Researcher: The target is a DUF5655 domain-containing protein from Acidobacteriota: MSHHIMNTNGHSVGEHFENREPVVKEIYKAIVRTAKKLGPVQQDPKKTSIHLVRKTAFAGIATRKTGLILTLKSDSDVVNKRIARREQASAHRWHLEIKLDAPNQVDQEIAAWLEKAYQLAG

The starting design is a 65-residue minibinder: QRRRRLRRFYRLLRRYLRRRYGEAAADNLDDRRDLVDDADDDDNRLAFLRRYARRYPRFYRRYFA

Predicted structure:
Amino acid sequence: MSHHIMNTNGHSVGEHFENREPVVKEIYKAIVRTAKKLGPVQQDPKKTSIHLVRKTAFAGIATRKTGLILTLKSDSDVVNKRIARREQASAHRWHLEIKLDAPNQVDQEIAAWLEKAYQLAG
Amino acid sequence: QRRRRLRRFYRLLRRYLRRRYGEAAADNLDDRRDLVDDADDDDNRLAFLRRYARRYPRFYRRYFA
């Protein structure tokens, strides 16, 4: 109930998939399914992204026409071929941007990064 | 004080992004800021904004030159 009615900013999860290829929603569903294995997850649709929230947001998802950008919180500067962009957001936090264009890319490595982000948000 | 400077800097950056790159760019700044708030420290928030503003050299030079 709380996940699908969380629309505090007047935005919906569904609107983020308008004018996107169907695969984009399947990637998102894979991310959410993976994250929910870790514990409670609130979906908080913003204007340009959907945030996944524990006590604080641990991930952001910005949809594109054929894929999406997954942003994850980290407590370290992670260098990895799959991380398209790294941004130090504060003294002890980085934001890691990962581009995904197929659901099977939500693999064990993504799950491990999601788990770390989820732990930082609780 | 520092909180007042932080709010003013945020407002100026947001206005610059909206006017130069459109509402979506300004909204993206808002969304990215929300990901930072596990560090409830004005210095960390200012550091984020300074790093973000480096993406926009004309704004950065005017504000930080």
């Amino acid at each position: 109930m709380s996940h699908h009615i969380m629309n505090t900013n007047g935005h919906s999860v569904g609107e983020h998939f308008e004018n996107r290829e169907p695969v984009v929603k399947e990637i998102y569903k894979a991310i959410v399914r993976t994250a929910k294995k870790l514990g409670p997850v609130q979906q908080d649709p913003k204007k340009t992204s959907i945030h996944l929230v524990r006590k604080t947001a641990f991930a952001g998802i910005a949809t594109r026409k054929t894929g999406l950008i997954l942003t994850l919180k980290s407590d370290s500067d992670v260098v990895n071929k799959r991380i398209a962009r790294r941004e130090q957001a504060s003294a002890h936090r980085w934001h890691l941007e990962i581009k995904l264009d197929a659901p099977n890319q939500v693999d064990q490595e993504i799950a491990a990064w999601l788990e770390k982000a989820y732990q930082l948000a609780g | 004080q520092r909180r007042r400077r932080l709010r003013r800097f945020y407002r100026l950056l947001r206005r610059y992004l909206r006017r130069r790159y459109g509402e979506a760019a300004a909204d993206n700044l808002d969304d990215r800021r929300d990901l930072v708030d596990d560090a409830d420290d004005d210095d960390n928030r200012l550091a984020f904004l300074r790093r973000y503003a480096r993406r926009y050299p004309r704004f950065y030079r005017r504000y930080f030159a």

What is the site like?

Modeller: The target's strands carry His51, Ala57's neighbours Phe58 to Gly60, Thr71, Lys73, Glu87 to Ser90 and His95, and a loop supplies Lys46 to Ser49. Structures and outcomes alike are computed rather than measured, with each effect drawn from a comparison of predicted interfaces.

Researcher: The starting design is our baseline. What do p.Ala24Ser, p.Arg32Tyr and p.Ala39Arg do?

Modeller: These lie in helix 2 and the following loop. The baseline cannot be placed reliably on the target, so its contacts are unknown. Predicted binding is about the same, and the substitutions are dropped. Tyr32 hydrogen-bonds to target Glu87 and His95, and Ser24 grazes target Thr48, without evident benefit.

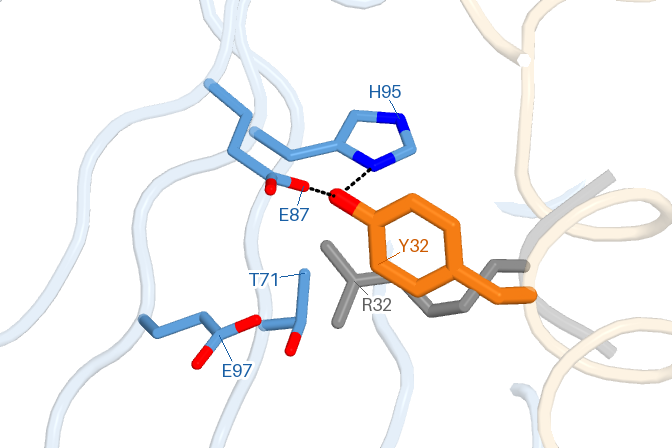
Binder p.Arg32Tyr near target Thr71, Glu87, His95 and Glu97, with the old side chain gray, the new orange and target residues blue. These views use one predicted model apiece and draw its polar contacts as dashes; the discussion ignores those that don't recur across predictions.

Researcher: And p.Ala53Ser, in helix 3?

Modeller: It is an equivalent predicted binder and is not kept. Ser53 makes no lasting target contact.

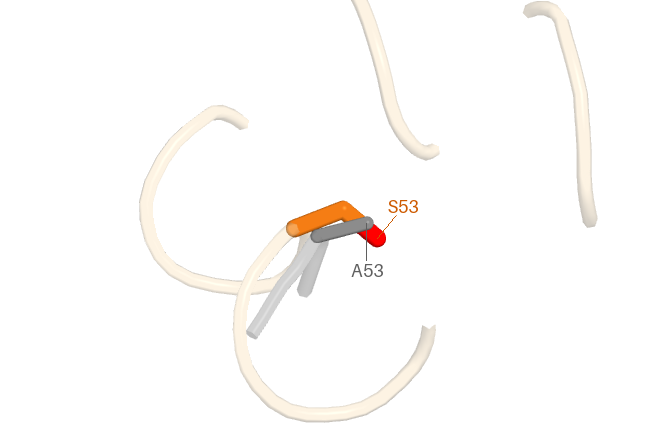
Binder p.Ala53Ser, with no target residue close enough to draw.

Researcher: What about p.Asn28Ala, p.Asp34Tyr and p.Leu35Asp in helix 2, with p.Asn44Ile in helix 3?

Modeller: This candidate is a poorer predicted binder. It also lacks a reliable placement, so contacts cannot explain why.

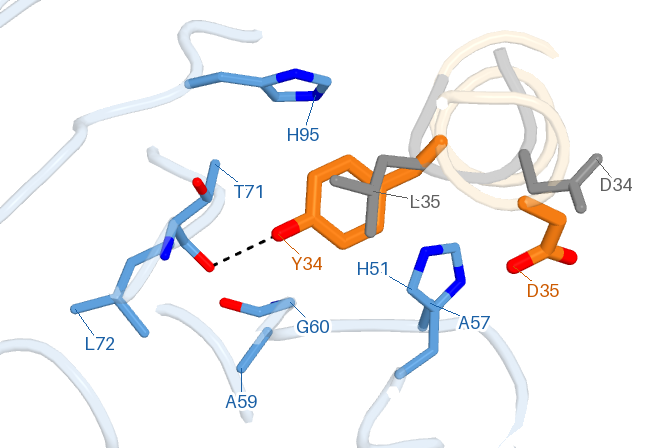
Binder p.Asp34Tyr and p.Leu35Asp near target His51, Thr71 and His95.

Researcher: And p.Asn28Tyr alone?

Modeller: Predicted binding stays level and the placement remains uncertain. The baseline stands.

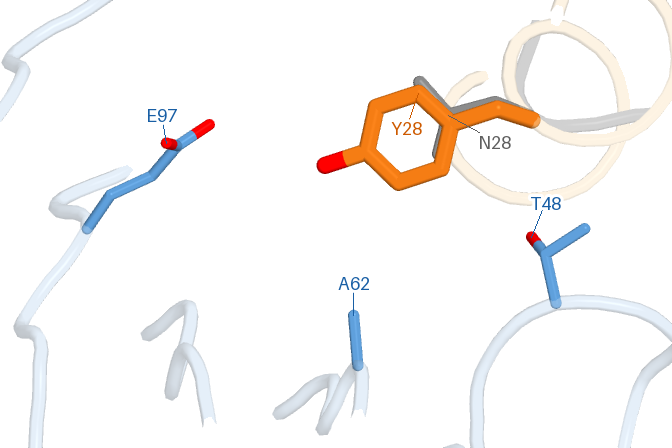
Binder p.Asn28Tyr near target Thr48, Ala62 and Glu97.

Researcher: What if p.Arg32Lys, p.Asp34His and p.Leu35Gly accompany p.Phe48Leu in helix 3?

Modeller: They give a poorer predicted binder, again without a settled position. Glycine may loosen helix 2, but its effect is not isolated.

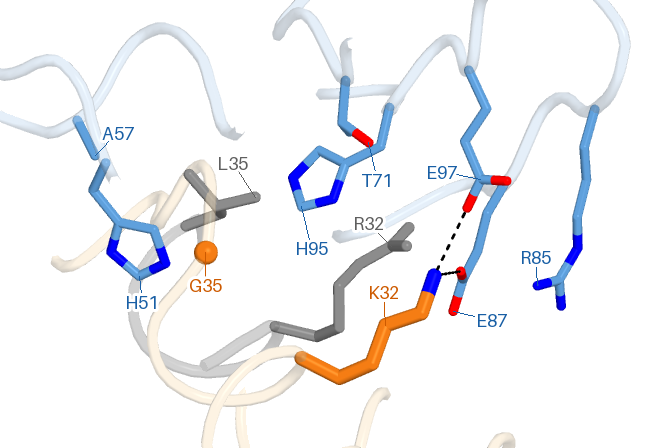
Binder p.Leu35Gly and p.Arg32Lys near target His51, Glu87 and His95.

Researcher: And p.Phe48Leu by itself?

Modeller: That too is a poorer predicted binder. The aromatic ring may be useful, though there are no dependable contacts to show how.

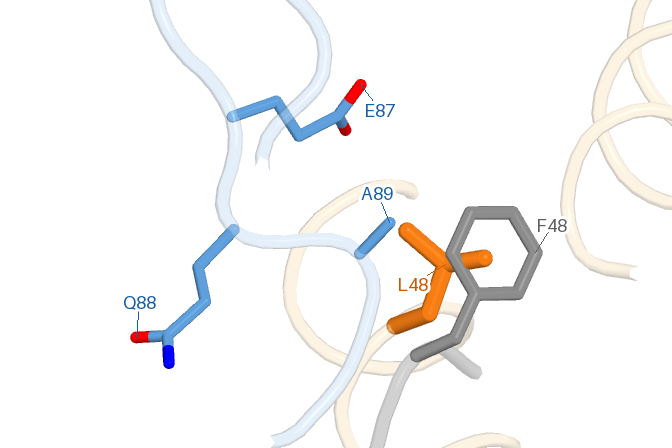
Binder p.Phe48Leu near target Glu87, Gln88 and Ala89.

Researcher: How do p.Leu35Phe, p.Asn44Asp and p.Arg51Asn fare?

Modeller: Against the still unplaced starting design, this is a better predicted binder and becomes the baseline. Phe35 nestles among target His51, Ala57, Phe58, Ala59, Thr71, Lys73 and His95, and its backbone hydrogen-bonds to that lysine. Asp44 rests on target Ser90, while Asn51 skims target Glu87 and Gln88. The broad ring plausibly anchors the binder, although the three substitutions share the credit.

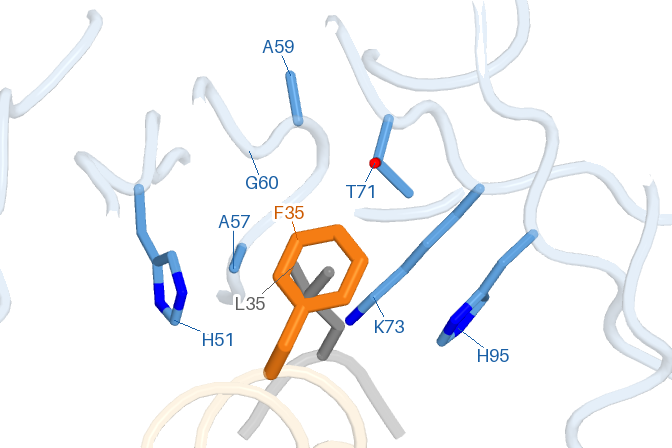
Binder p.Leu35Phe near target His51, Ala59, Lys73 and His95.

Researcher: What about p.Asp40Pro, in the binder's loop?

Modeller: Asp40 only brushes target Ser90. The candidate is a comparable predicted binder and is set aside. Pro40 has no steady partner, and a new hydrogen bond from Asn51 to the backbone of target Gln88 brings no clear gain.

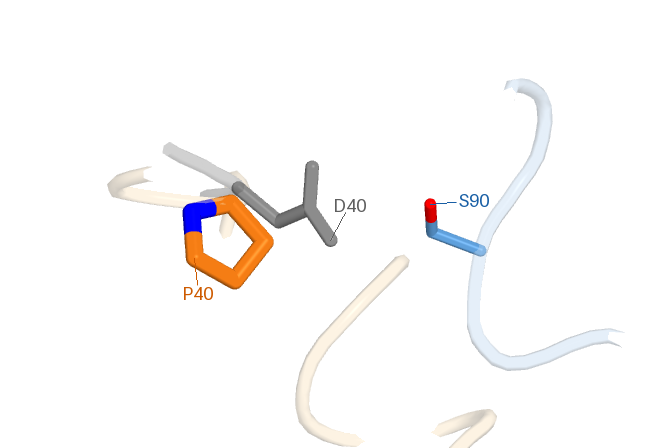
Binder p.Asp40Pro near target Ser90.

Researcher: And p.Asp31Tyr, p.Phe35His and p.Val36Gly?

Modeller: Asp31 lies against target Lys46 and hydrogen-bonds to target Lys47 and Thr48, Phe35 fills its niche, and Val36 grazes target His95. The result is a far poorer predicted binder that can no longer be placed. Losing the loop hydrogen bonds and making the ring more polar could both contribute.

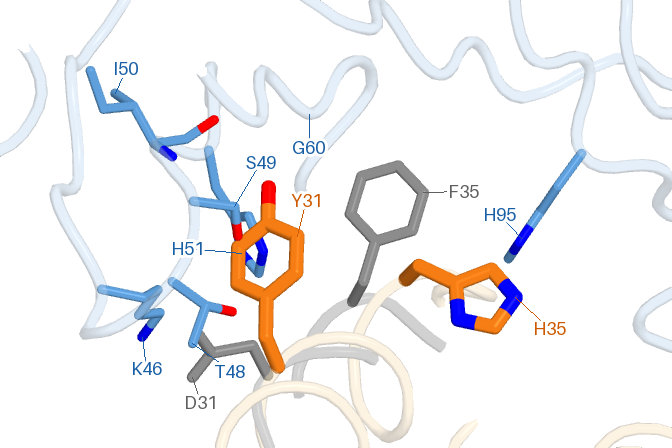
Binder p.Phe35His and p.Asp31Tyr, laid onto the earlier design's pose, near target Lys46, Thr48, His51 and His95.

Researcher: What does p.Ala24Arg do?

Modeller: Ala24 just reaches target Thr48. Arginine makes a better predicted binder and is carried forward. Its long side chain lies against that threonine, which seemingly outweighs the like charge of nearby target Arg20.

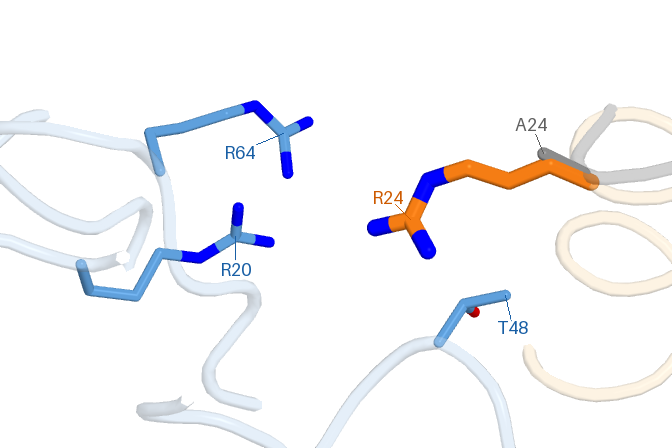
Binder p.Ala24Arg near target Arg20, Thr48 and Arg64.

Researcher: And p.Ala47Leu, in helix 3?

Modeller: Ala47 has no regular target contact. The candidate is a better predicted binder and takes over as baseline. Leu47 reaches target Gln88 and Ser90, probably filling space that alanine leaves empty. Elsewhere, Asp37 gains a salt bridge to target Arg93 and Asp44 bonds to the backbone of target Ala91, while Asp34 loses its bridge to target Lys46.

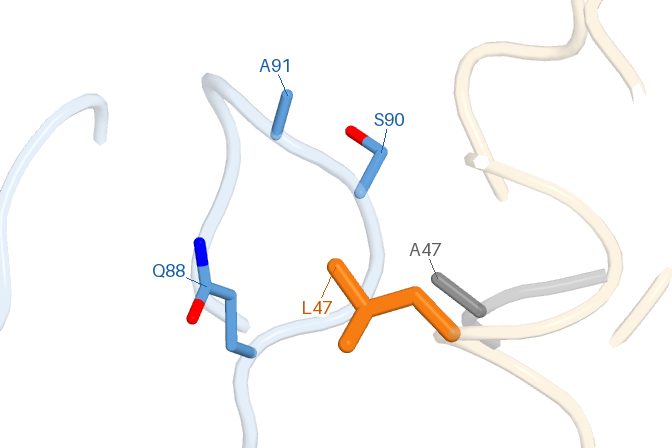
Binder p.Ala47Leu near target Gln88, Ser90 and Ala91.

Researcher: What about p.Arg24Ser with p.Asp31Gln?

Modeller: Both existing residues hold the target loop around Thr48. Replacing them yields a much poorer predicted binder. Ser24 loses contact, and Gln31 still touches target Lys46 but lacks aspartate's hydrogen bonds. Binder Asn28 also loses its bond to target Thr48. A weaker grip on this loop is the likely cause, with neither substitution tested alone.

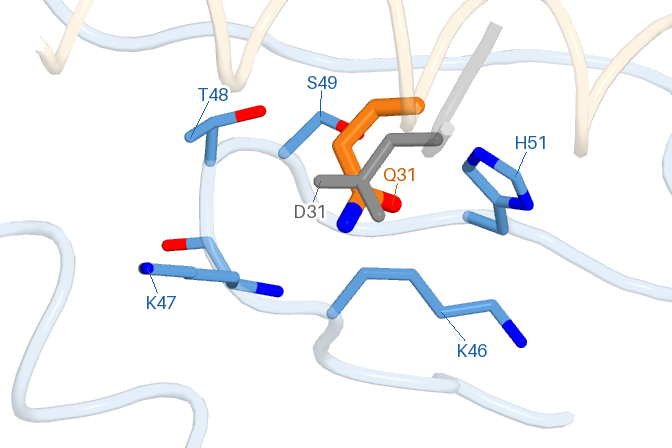
Binder p.Asp31Gln near target Lys46, Lys47 and Thr48.

Researcher: And p.Asp34Lys with p.Asn51Thr?

Modeller: Asp34 lightly touches target His51, and binder Asn51 hydrogen-bonds to the backbone of target Gln88. Together the substitutions give a better predicted binder, so both are kept. Thr51 retains that bond and adds packing against target Glu87 and Gln88, while Lys34 leans on target Lys46. The extra packing may help, but other contacts shift too: Asp37 leaves target Lys73 and Arg93 for target Thr56 and Ala57.

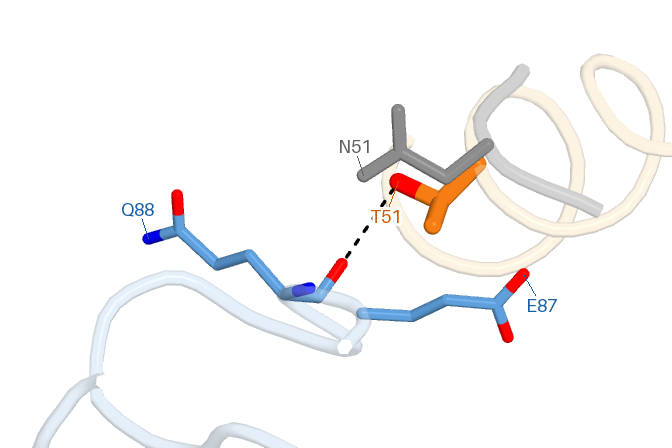
Binder p.Asn51Thr near target Glu87 and Gln88.

Researcher: What happens with p.Phe35Ile?

Modeller: Phe35 sits between target His51, Lys73, His95 and their neighbours, now including Gly60. With isoleucine, the design is a far poorer predicted binder and loses its defined placement. This single change suggests that hydrophobicity is not enough, and that the niche suits a large, flat ring.

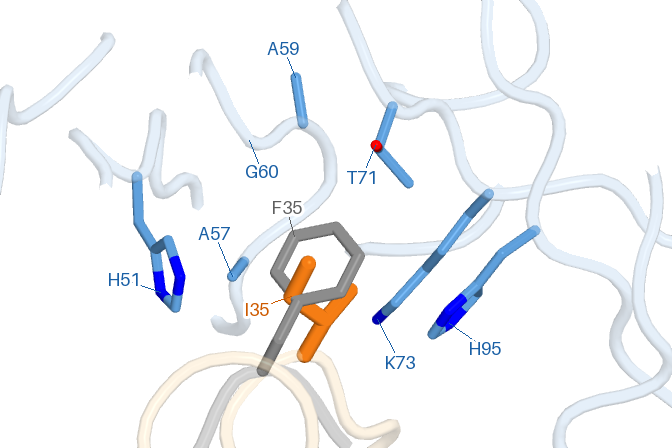
Binder p.Phe35Ile near target His51, Gly60, Lys73 and His95.

Researcher: And p.Glu23Gln, in helix 2?

Modeller: Glu23 makes no sustained target contact. Predicted binding hardly moves, so the baseline stays. Gln23 finds no partner either, which probably explains why the charge matters little.

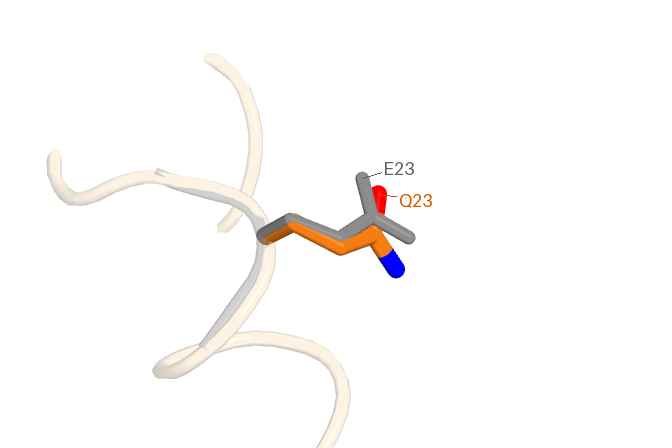
Binder p.Glu23Gln, with no target residue close enough to draw.

Researcher: How about p.Val36Ala, p.Asp40Thr, p.Leu46Ile and p.Thr51Asn?

Modeller: In the binder's loop, Val36 and Asp40 graze target His95 and His92 respectively. In helix 3, Leu46 has no steady partner, and Thr51 engages target Glu87 and Gln88. This is a better predicted binder and the new baseline. Asn51 keeps the backbone bond to target Gln88, and the other new residues touch little or nothing. Leu47 regains contact with that glutamine, but Lys34 leaves target Lys46 and Phe48 loses a backbone bond to target Ala89. These contacts do not clearly explain the gain.

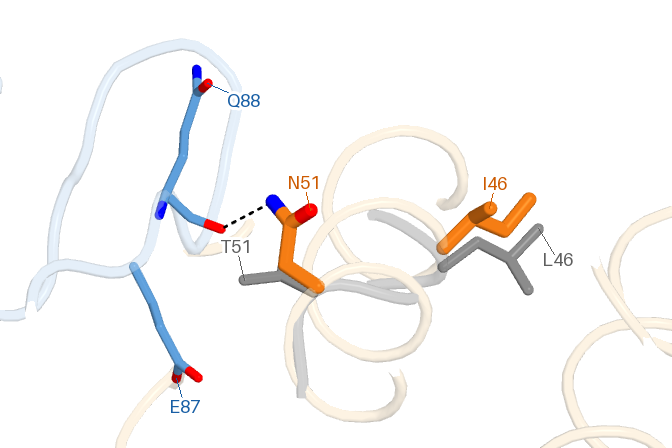
Binder p.Thr51Asn and p.Leu46Ile near target Glu87 and Gln88.

Researcher: And p.Phe48Val with p.Asn51Val?

Modeller: Phe48 rests on target Ala89, and Asn51 bonds to target Gln88. The pair makes a poorer predicted binder and is dropped. Val48 forms a backbone hydrogen bond with target Ala89, and Val51 touches target Glu87. Losing the ring's packing and the amide's hydrogen bond may both hurt, as may valine's weak preference for helices.

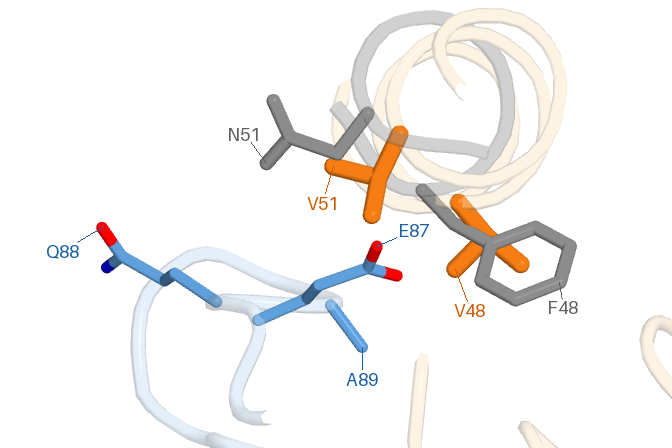
Binder p.Asn51Val and p.Phe48Val near target Glu87, Gln88 and Ala89.

Researcher: Which design comes out best overall?

Modeller: The one carrying p.Ala24Arg, p.Asp34Lys, p.Leu35Phe, p.Val36Ala, p.Asp40Thr, p.Asn44Asp, p.Leu46Ile, p.Ala47Leu and p.Arg51Asn: QRRRRLRRFYRLLRRYLRRRYGERAADNLDDRRKFADDATDDDDRILFLRNYARRYPRFYRRYFA

It is a far better predicted binder than the start, with a confidently modelled interface.

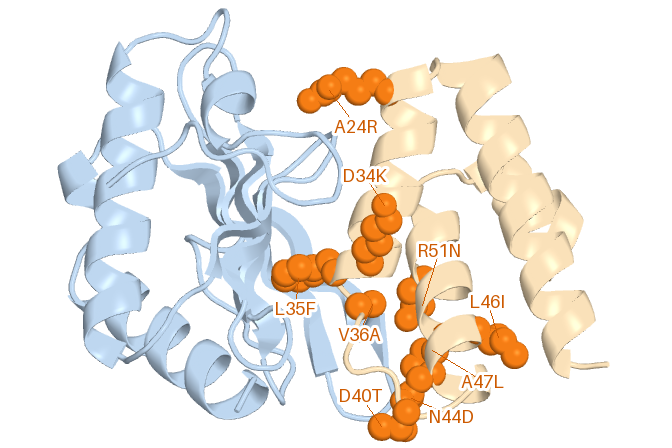
The final complex, with the target pale blue, the binder pale orange and side chains that differ from the start as orange spheres.

Researcher: So what does this target want from a binder?

Modeller: The predictions favor phenylalanine at binder position 35, seated between target His51 and His95. Against the target's Lys46 to Thr48 loop, they favor a long arginine at 24 and hydrogen bonding from Asn28 and Asp31. Along target Glu87 to Ala91, they favor leucine at 47, phenylalanine at 48 and a small hydrogen-bonding residue, asparagine or threonine, at 51. Binder Asp37 and Asp38 pair with target Lys73, and binder Arg32 and Arg55 with target Glu97, though no candidate isolates those salt bridges. The predictions disfavor trading either phenylalanine for an aliphatic side chain and, judging from combined substitutions, replacing Asp31.